The target was the RNA-binding protein Hfq from Bacillota.

Target sequence: MSMKQPGLQEAYLNAMRKEKIPATFFLVNGFQMKGIVQAFDSFTIIIESGKDQDMIFKHAISTIIPVTPLRLSDLAVAEE

Starting minibinder sequence: SAKNALIVVRMPKELIPVADAFISAAEKLFKKDPDASDDDLEDAFDDAAKEFGIEDKELLKQIDALKKAFKANKDFIRNGQNGILYNQ

Modelled complex:
């Protein structure tokens, strides 16, 4: 287990999933998607938008902007 | 949208474990055979999907869409590209 990077990504996504924080997912092709993180693994994130579940490949995501800001430093300290 | 069909796949919750199994199967295959073909990859996906015993016609169509999406994104899986951007 890495002491730094893998824990931050997991903690960030897990916080969004647990707190059900709506987010906008900006894709590298310019498309935008809005939803709540429902599940994720090494290469994918599954979001819920209304009644639908959409699986998005992580490499297709340029930016995730949650409605409620998450401070990564706070999450990293808590996870350590 | 049809333009995003290969990087975004709509699916029911029942298929989330199948999608996870497909990632594991692809990772295992590429470790053994970095030059594995689309046919080799599809065979690995079919073997992984058999463990779930799915016979529902609609779910089987959605599994086919998953297979197509994973094949279209195989190079990122082969190369271990799984990073995302954090919110500023």
């Amino acid at each position: 287990m890495s002491m730094k990077q893998p824990g931050l990504q997991e903690a960030y996504l897990n916080a969004m999933r647990k707190e059900k924080i709506p987010a906008t997912f900006f894709l590298v092709n310019g498309f935008q998607m809005k939803g709540i993180v429902q599940a994720f693994d090494s290469f994918t994130i599954i979001i819920e938008s209304g009644k639908d579940q959409d699986m998005i490949f992580k490499h297709a995501i340029s930016t995730i902007i949650p409605v409620t800001p998450l401070r990564l430093s706070d999450l990293a300290v808590a996870e350590e | 949208s049809a333009k995003n069909a290969l990087i975004v796949v709509r699916m029911p919750k029942e298929l989330i474990p199948v999608a996870d199994a497909f990632i594991s199967a692809a990772e295992k295959l590429f470790k053994k055979d970095p030059d594995a073909s689309d046919d080799d990859l599809e065979d690995a996906f079919d073997d992984a999907a058999k463990e779930f015993g799915i016979e529902d016609k609609e779910l089987l169509k959605q599994i086919d869409a998953l297979k197509k999406a994973f094949k279209a994104n195989k190079d990122f899986i082969r190369n271990g590209q799984n990073g995302i951007l954090y919110n500023q």

All structures and outcomes described here were computed, and none was measured by experiment.

When L85V and Y86L were modeled together in the binder's C-terminal loop, the complex was about as stable as with the starting design, which remained the parent sequence. L85 had only grazed the target's S62 and I64, whereas V85 rested on its H59. Y86 had lain against the target's Q9 and Y12, but L86 merely brushed its S62. The backbone of binder I84 also gained a hydrogen bond to target Q9, so gains and losses may have canceled.

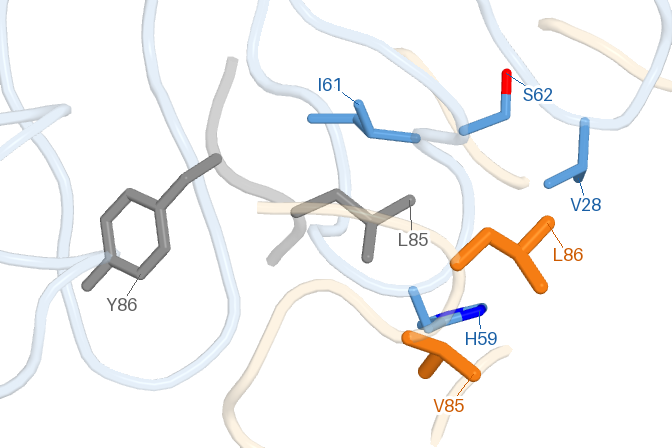
L85V and Y86L near target V28, H59, I61 and S62, with the old binder laid onto the new pose, old side chains in gray, new ones in orange and target residues in blue. The close-ups each come from a single predicted structure, whose polar contacts are dashed; a bond that most other predictions lack is treated as absent in the text.

For I84W, in the same loop, the predicted effect was an increase in binding. The isoleucine had scarcely reached the target's Q9 and K58. The tryptophan lay against both, along with target Y12, L13, I45, I61 and I64, and its backbone hydrogen-bonded to Q9. Binder L85 and Y86 also formed main-chain hydrogen bonds with target I61 and S62, respectively. The large ring probably filled a mostly hydrophobic pocket and anchored the loop beside the target's strand. This mutant became the parent sequence.

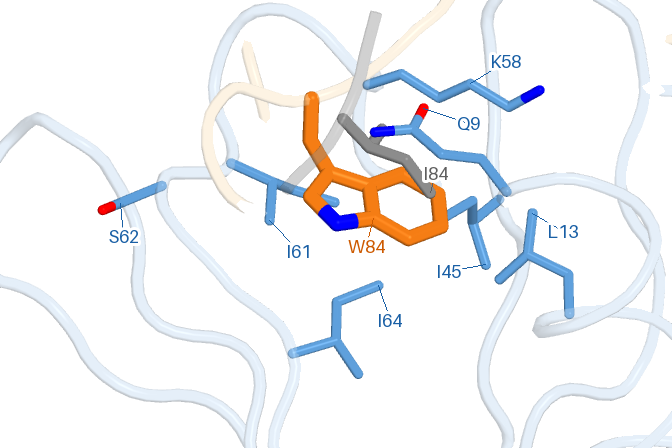
I84W among target Q9, L13, I45, K58, I61 and I64.

F70L in helix 4 and N82Y in the following loop yielded a binder expected to grip the target less firmly than the parent sequence. F70 had touched the target's T44, M55 and F57, but leucine reached only F57. Y82 kept the asparagine's contacts with target S42 and F43. Binder F76 gained contact with target F43, while hydrogen bonds from binder K13, E27 and Y86 disappeared. Reduced packing at position 70 was a plausible cause, although neither change was tested alone.

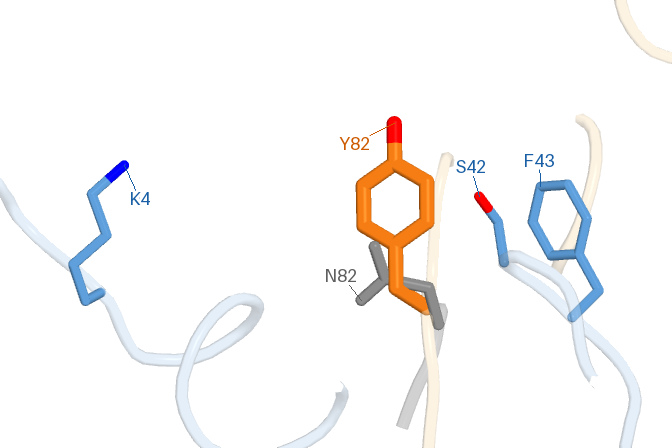
N82Y beside target K4, S42 and F43.

With M11N in strand 1 and A69Y in helix 4, affinity was estimated to be far lower than that of the parent sequence. M11 had rested on the target's I46 and M55 and paired with the backbone of its Q53, while A69 had sat against target F57. The mutant could not be placed reliably on the target, so its contacts were unknown. Either a polar amide on a hydrophobic patch or a bulky ring in a tight space could have been responsible.

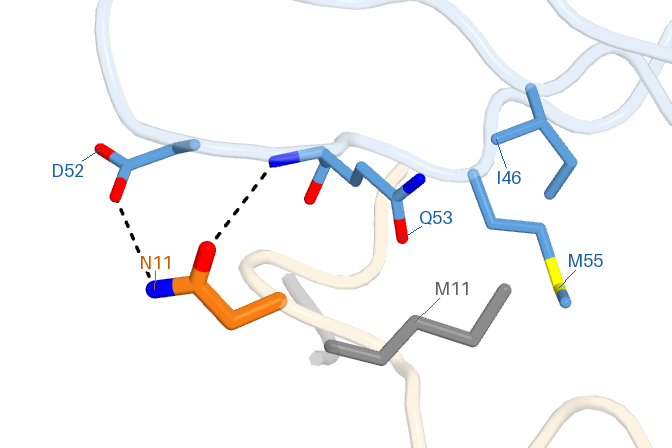
M11N with target I46, D52, Q53 and M55.

For M11I with K31E, the prediction was, in a word, neutral. I11 preserved the backbone bond to target Q53, though its packing shifted from the target's I46 and M55 to Q53 and D54. Binder position 31, in helix 2, made no lasting contact as either lysine or glutamate. Position 11 seemed able to accept another hydrophobic residue, but neither change was kept.

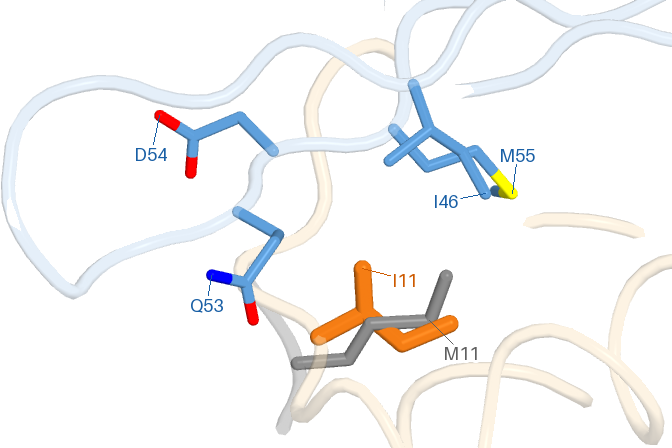
M11I with target I46, Q53, D54 and M55.

According to the prediction, E27D and A69T together made the binder much worse at holding the target. E27, in helix 2, had hydrogen-bonded to the target's S42 and leaned on its F43, and A69 had touched target F57. No dependable model of the new complex emerged. Aspartate may have been too short to replace glutamate, or threonine too large to replace alanine, but the effects could not be separated.

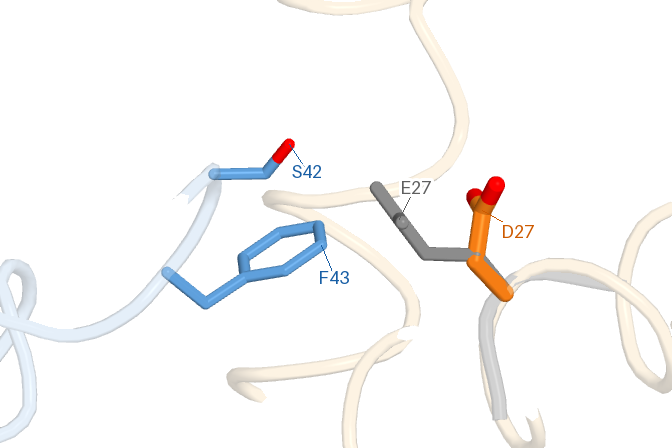
E27D near target S42 and F43, with the mutant laid onto the pose of the parent sequence.

When V9L in strand 1 and I77V in helix 4 were modeled, the complex was strongly destabilized. L9 retained the backbone hydrogen bond with target M55 but lost the valine's packing against that residue. V77 still touched target F43, as isoleucine had. Binder N73 gained packing on target H59, but binder N82 left target S42, and W84 lost its bond to target Q9 and its contact with I45. The pair may have disturbed how the whole binder was seated.

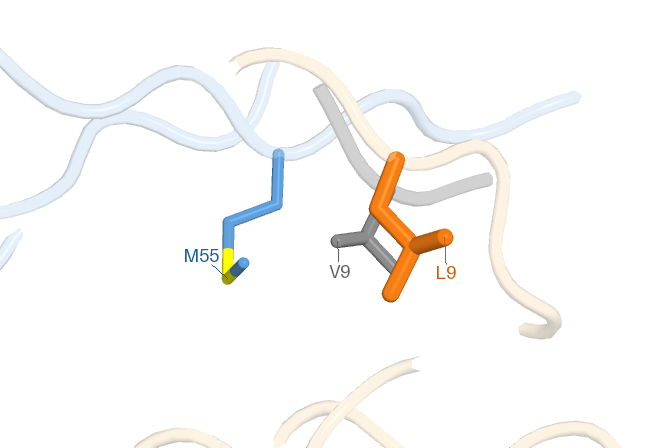
V9L next to target M55.

For A69V alone, the computed effect was a large decrease in binding. Valine touched target F57 just as alanine had, while binder V8 lost contact with target I56 and binder Q81 gained contact with target H59. These modest shifts did not explain so large a drop. The likeliest inference was that helix 4 needed a very small residue against F57, which also fitted the mutants containing A69Y and A69T.

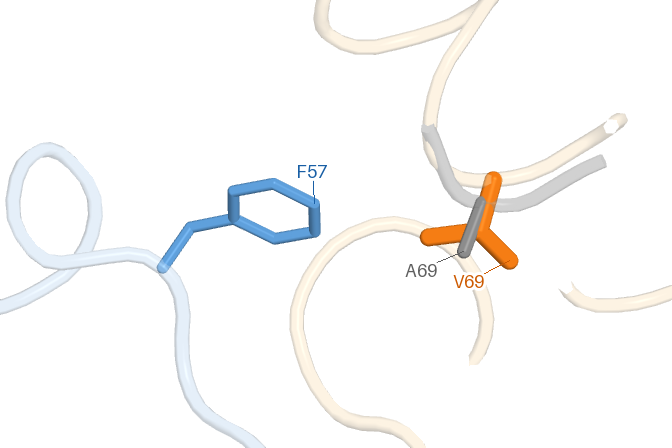
A69V next to target F57.

N82D gave a binder predicted to hold the target less firmly than the parent sequence. The loop asparagine had lain against the target's S42 and F43, whereas aspartate only skimmed S42. Binder E27 and W84 lost their hydrogen bonds to target S42 and Q9, and binder F70 left target T44. Because the two side chains are nearly the same size, the cost probably came from placing a negative charge beside the aromatic F43.

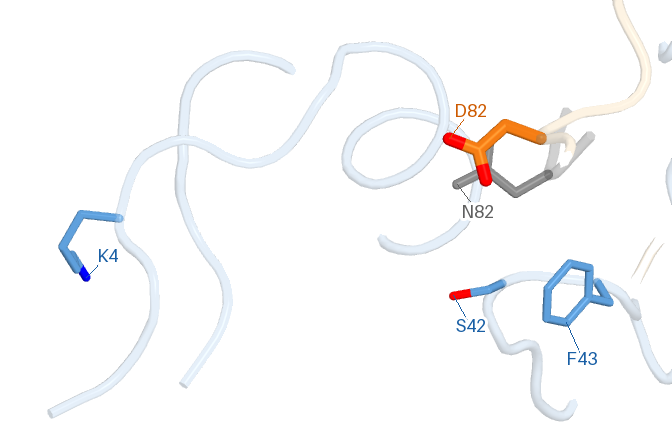
N82D beside target K4, S42 and F43.

The affinity of the I23Y mutant, altered in helix 2, was estimated to be far below that of the parent sequence. I23 had contacted the target's D41, F43 and T44. Tyrosine exchanged T44 for S42, to which it hydrogen-bonded. Meanwhile, binder E27 lost its hold on target S42 and F43, and binder F70 came away from T44. The ring appeared to crowd out its neighbors at a cost the new bond could not repay.

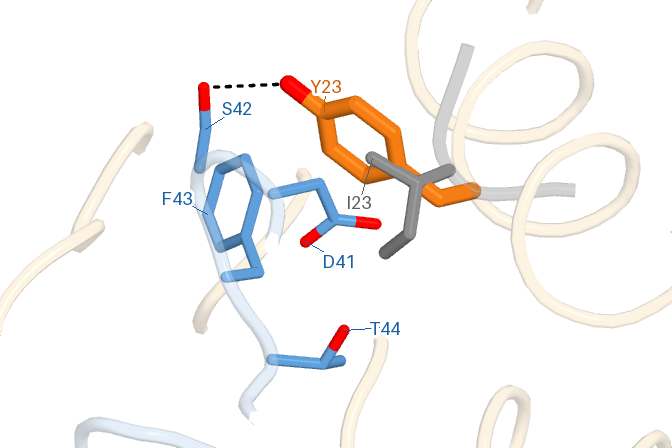
I23Y with target D41, S42, F43 and T44.

Summed up in a word, the modeled effect of Y86S was neutral. In the parent sequence, Y86 had formed a main-chain hydrogen bond with target S62, which serine only grazed, and binder N73 picked up packing on target H59. The tyrosine ring seemed to contribute little, and the parent sequence stayed as it was.

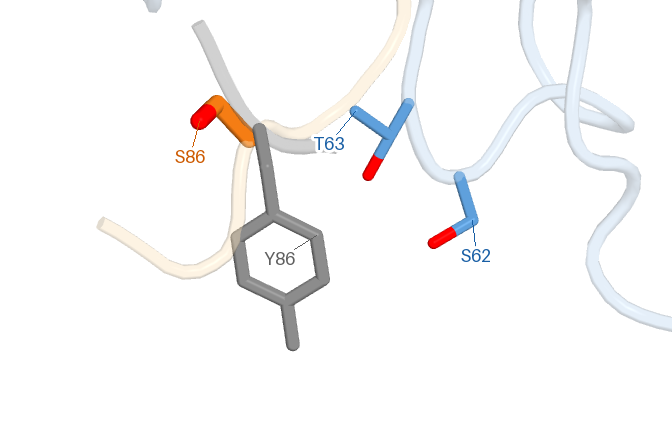
Y86S near target S62 and T63.

According to the prediction, P12K and D20F made the binder better at holding the target. D20, in helix 2, had placed a negative charge near the target's D41. Phenylalanine removed that likely repulsion and settled against target A39, F40, D41 and I46. In the loop after strand 1, P12 had hardly touched target Q53, whereas K12 formed a salt bridge with target D52, replacing the one from binder R10. Binder E27 lost its bond to target S42, and F70 its contact with target T44. The chemistry at position 20 offered an attractive explanation, but neither change was isolated. Both entered the parent sequence.

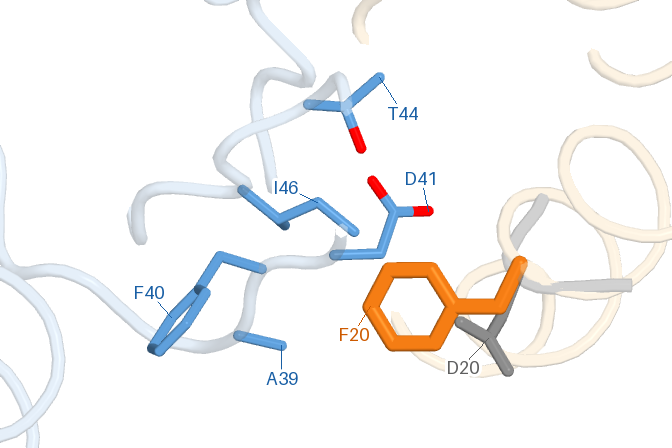
D20F with target A39, F40, D41, T44 and I46.

When Y86N was modeled on this new parent sequence, the stability of the complex was essentially unaffected. Asparagine kept the main-chain bond with target S62 but gave up the tyrosine's packing on target S62 and T63, and binder N87 lost a hydrogen bond to target Q9. The side chain at position 86 again seemed dispensable, and the change was not adopted.

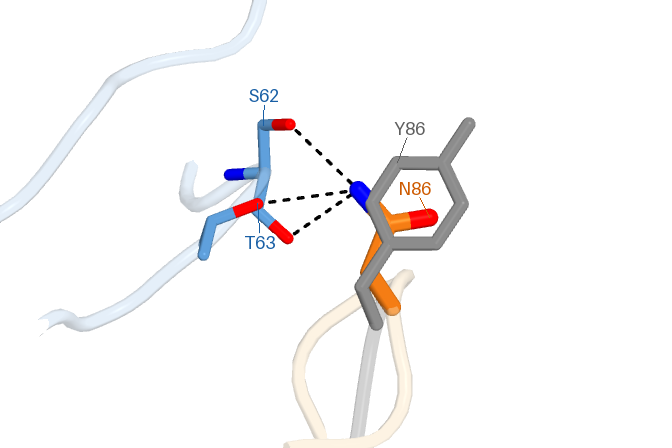
Y86N near target S62 and T63.

For I16Y, in helix 2, the calculation returned a decrease in binding. Tyrosine maintained the isoleucine's contact with target I46 and also reached target Q53, but the backbone of binder K13 lost its hydrogen bond to Q53. The salt bridge with target D52 passed from binder K12 back to R10, and binder M11 gained contact with target M55. The larger, more polar side chain may have forced a less favorable local arrangement despite the added contacts.

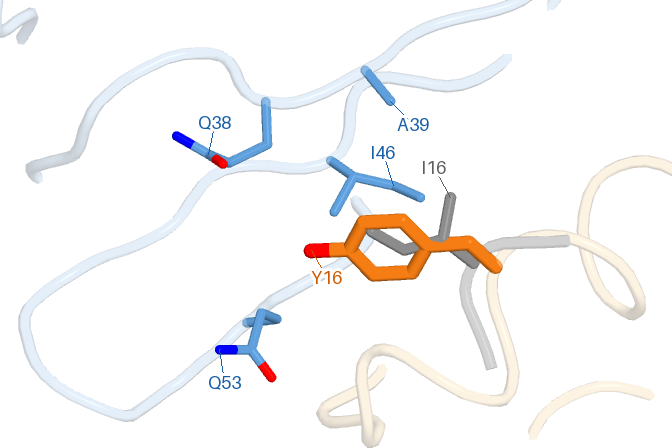
I16Y with target Q38, A39, I46 and Q53.

M11Q produced a binder expected to grip the target far less firmly than the parent sequence. Glutamine kept the backbone pairing with target Q53 but lost the methionine's contact with target I46, and binder R10 again replaced K12 at target D52. The mutant containing M11I had also lost I46 without penalty, so that contact alone was an unlikely explanation. A need for hydrophobic character at position 11 better fitted the isoleucine, asparagine and glutamine results.

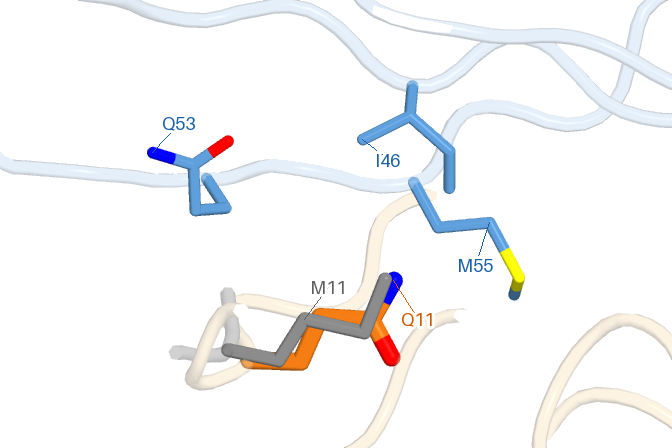
M11Q with target I46, Q53 and M55.

The I23T mutant's affinity was estimated to be higher than that of the parent sequence. Isoleucine had rested on the target's D41 and F43. Threonine gave up F43 but stayed against D41 and hydrogen-bonded to it, while binder N82 lost contact with target S42. A compact hydroxyl-bearing residue probably suited this acidic spot, supplying a polar partner without the bulk of tyrosine. The change was carried into the parent sequence.

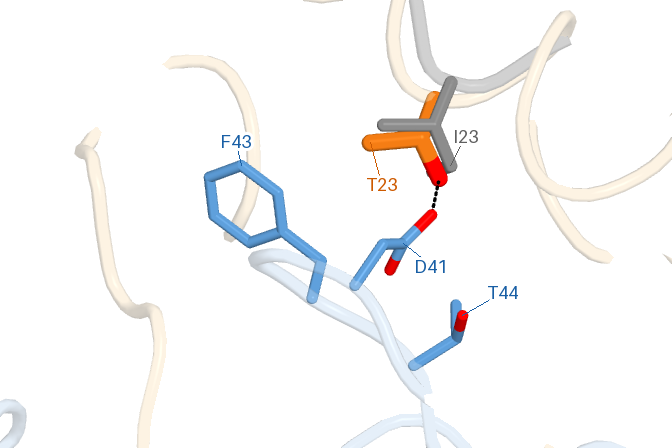
I23T with target D41, F43 and T44.

For I7V, at the end of helix 1, the predicted verdict was simply neutral. Both residues made a backbone hydrogen bond with target F57 and touched target A60. The extra carbon of isoleucine apparently added little, and the parent sequence was retained.

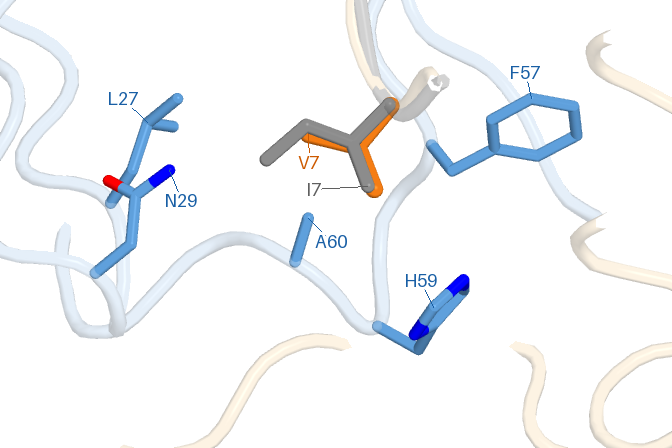
I7V among target L27, N29, F57, H59 and A60.

According to the prediction, Y86F left the binder no better or worse at holding the target. Phenylalanine reproduced the tyrosine's packing on target S62 and its backbone hydrogen bonds to target S62 and T63. None of these appeared to need the hydroxyl group, and Y86 stayed.

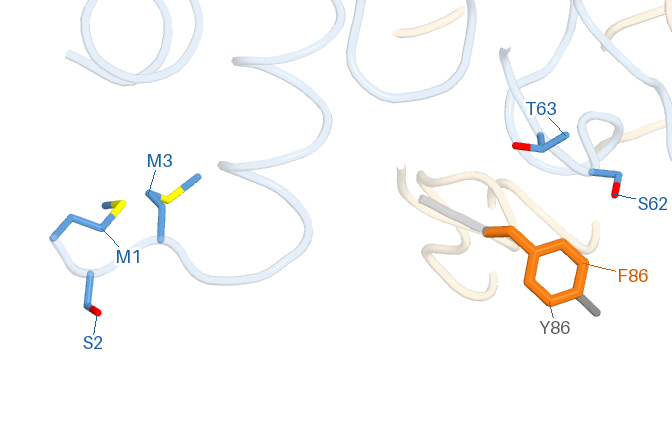
Y86F near target M1, S2, M3, S62 and T63.

When I7F was modeled, the complex was neither stabilized nor destabilized appreciably. Like isoleucine, phenylalanine paired with the backbone of target F57 and lay against target A60, and the larger ring found no new partner. Side-chain size seemed to matter little here, and the change was not kept.

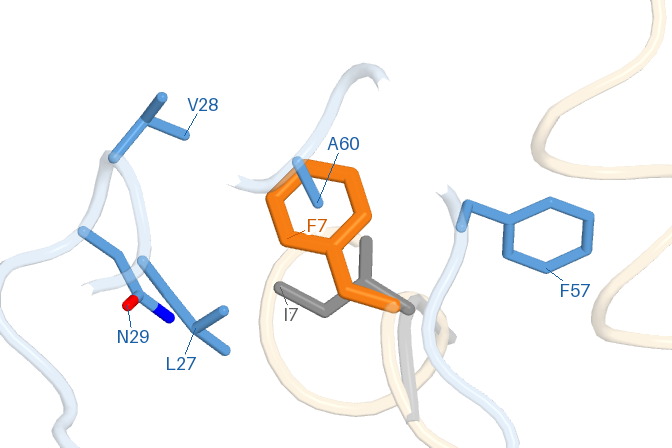
I7F among target L27, V28, N29, F57 and A60.

The best design overall carried P12K, D20F, I23T and I84W. It was predicted to bind far better than the starting design, and its interface was modeled with confidence.

Final sequence: SAKNALIVVRMKKELIPVAFAFTSAAEKLFKKDPDASDDDLEDAFDDAAKEFGIEDKELLKQIDALKKAFKANKDFIRNGQNGWLYNQ

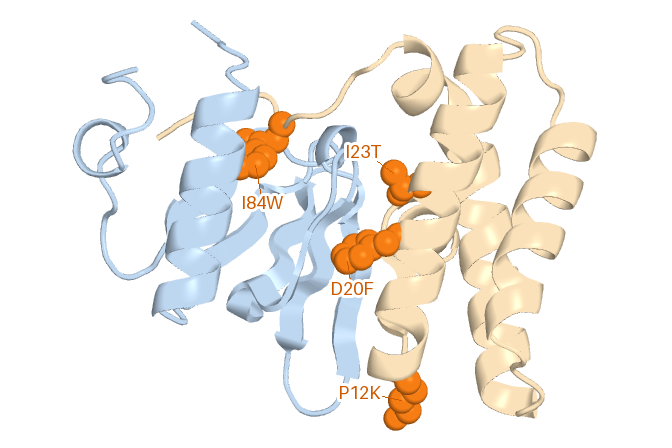
The whole final complex, with the target in pale blue, the binder in pale orange and the side chains that differ from the start as orange spheres.

The predictions favored a binder that paired its backbone with the target's strands in two places: binder positions 7, 9 and 11 with target F57, M55 and Q53, and binder positions 85 and 86 with target I61 and S62. Beside these pairings, they favored a hydrophobic residue at binder position 11 and tryptophan at 84, reaching the target's Y12, L13, I45, I61 and I64. Along helix 2, the preferred arrangement was isoleucine at 16, threonine at 23 facing target D41, and phenylalanine at 20, the last tested only together with lysine at 12 near target D52. Alanine was favored at binder position 69, against target F57, and uncharged asparagine at 82, against target F43. Binder V9, E27, F70 and I77 also seemed worth preserving, although that evidence came only from paired changes.

The predictions disfavored polar amides at binder position 11, tyrosine at 16 or 23, larger residues at 69 and aspartate at 82. An acidic residue at 20, next to target D41, was probably best avoided as well. Binder positions 7 and 86 accepted every replacement tried without a predicted gain, which suggested that they served the interface mainly through their backbones.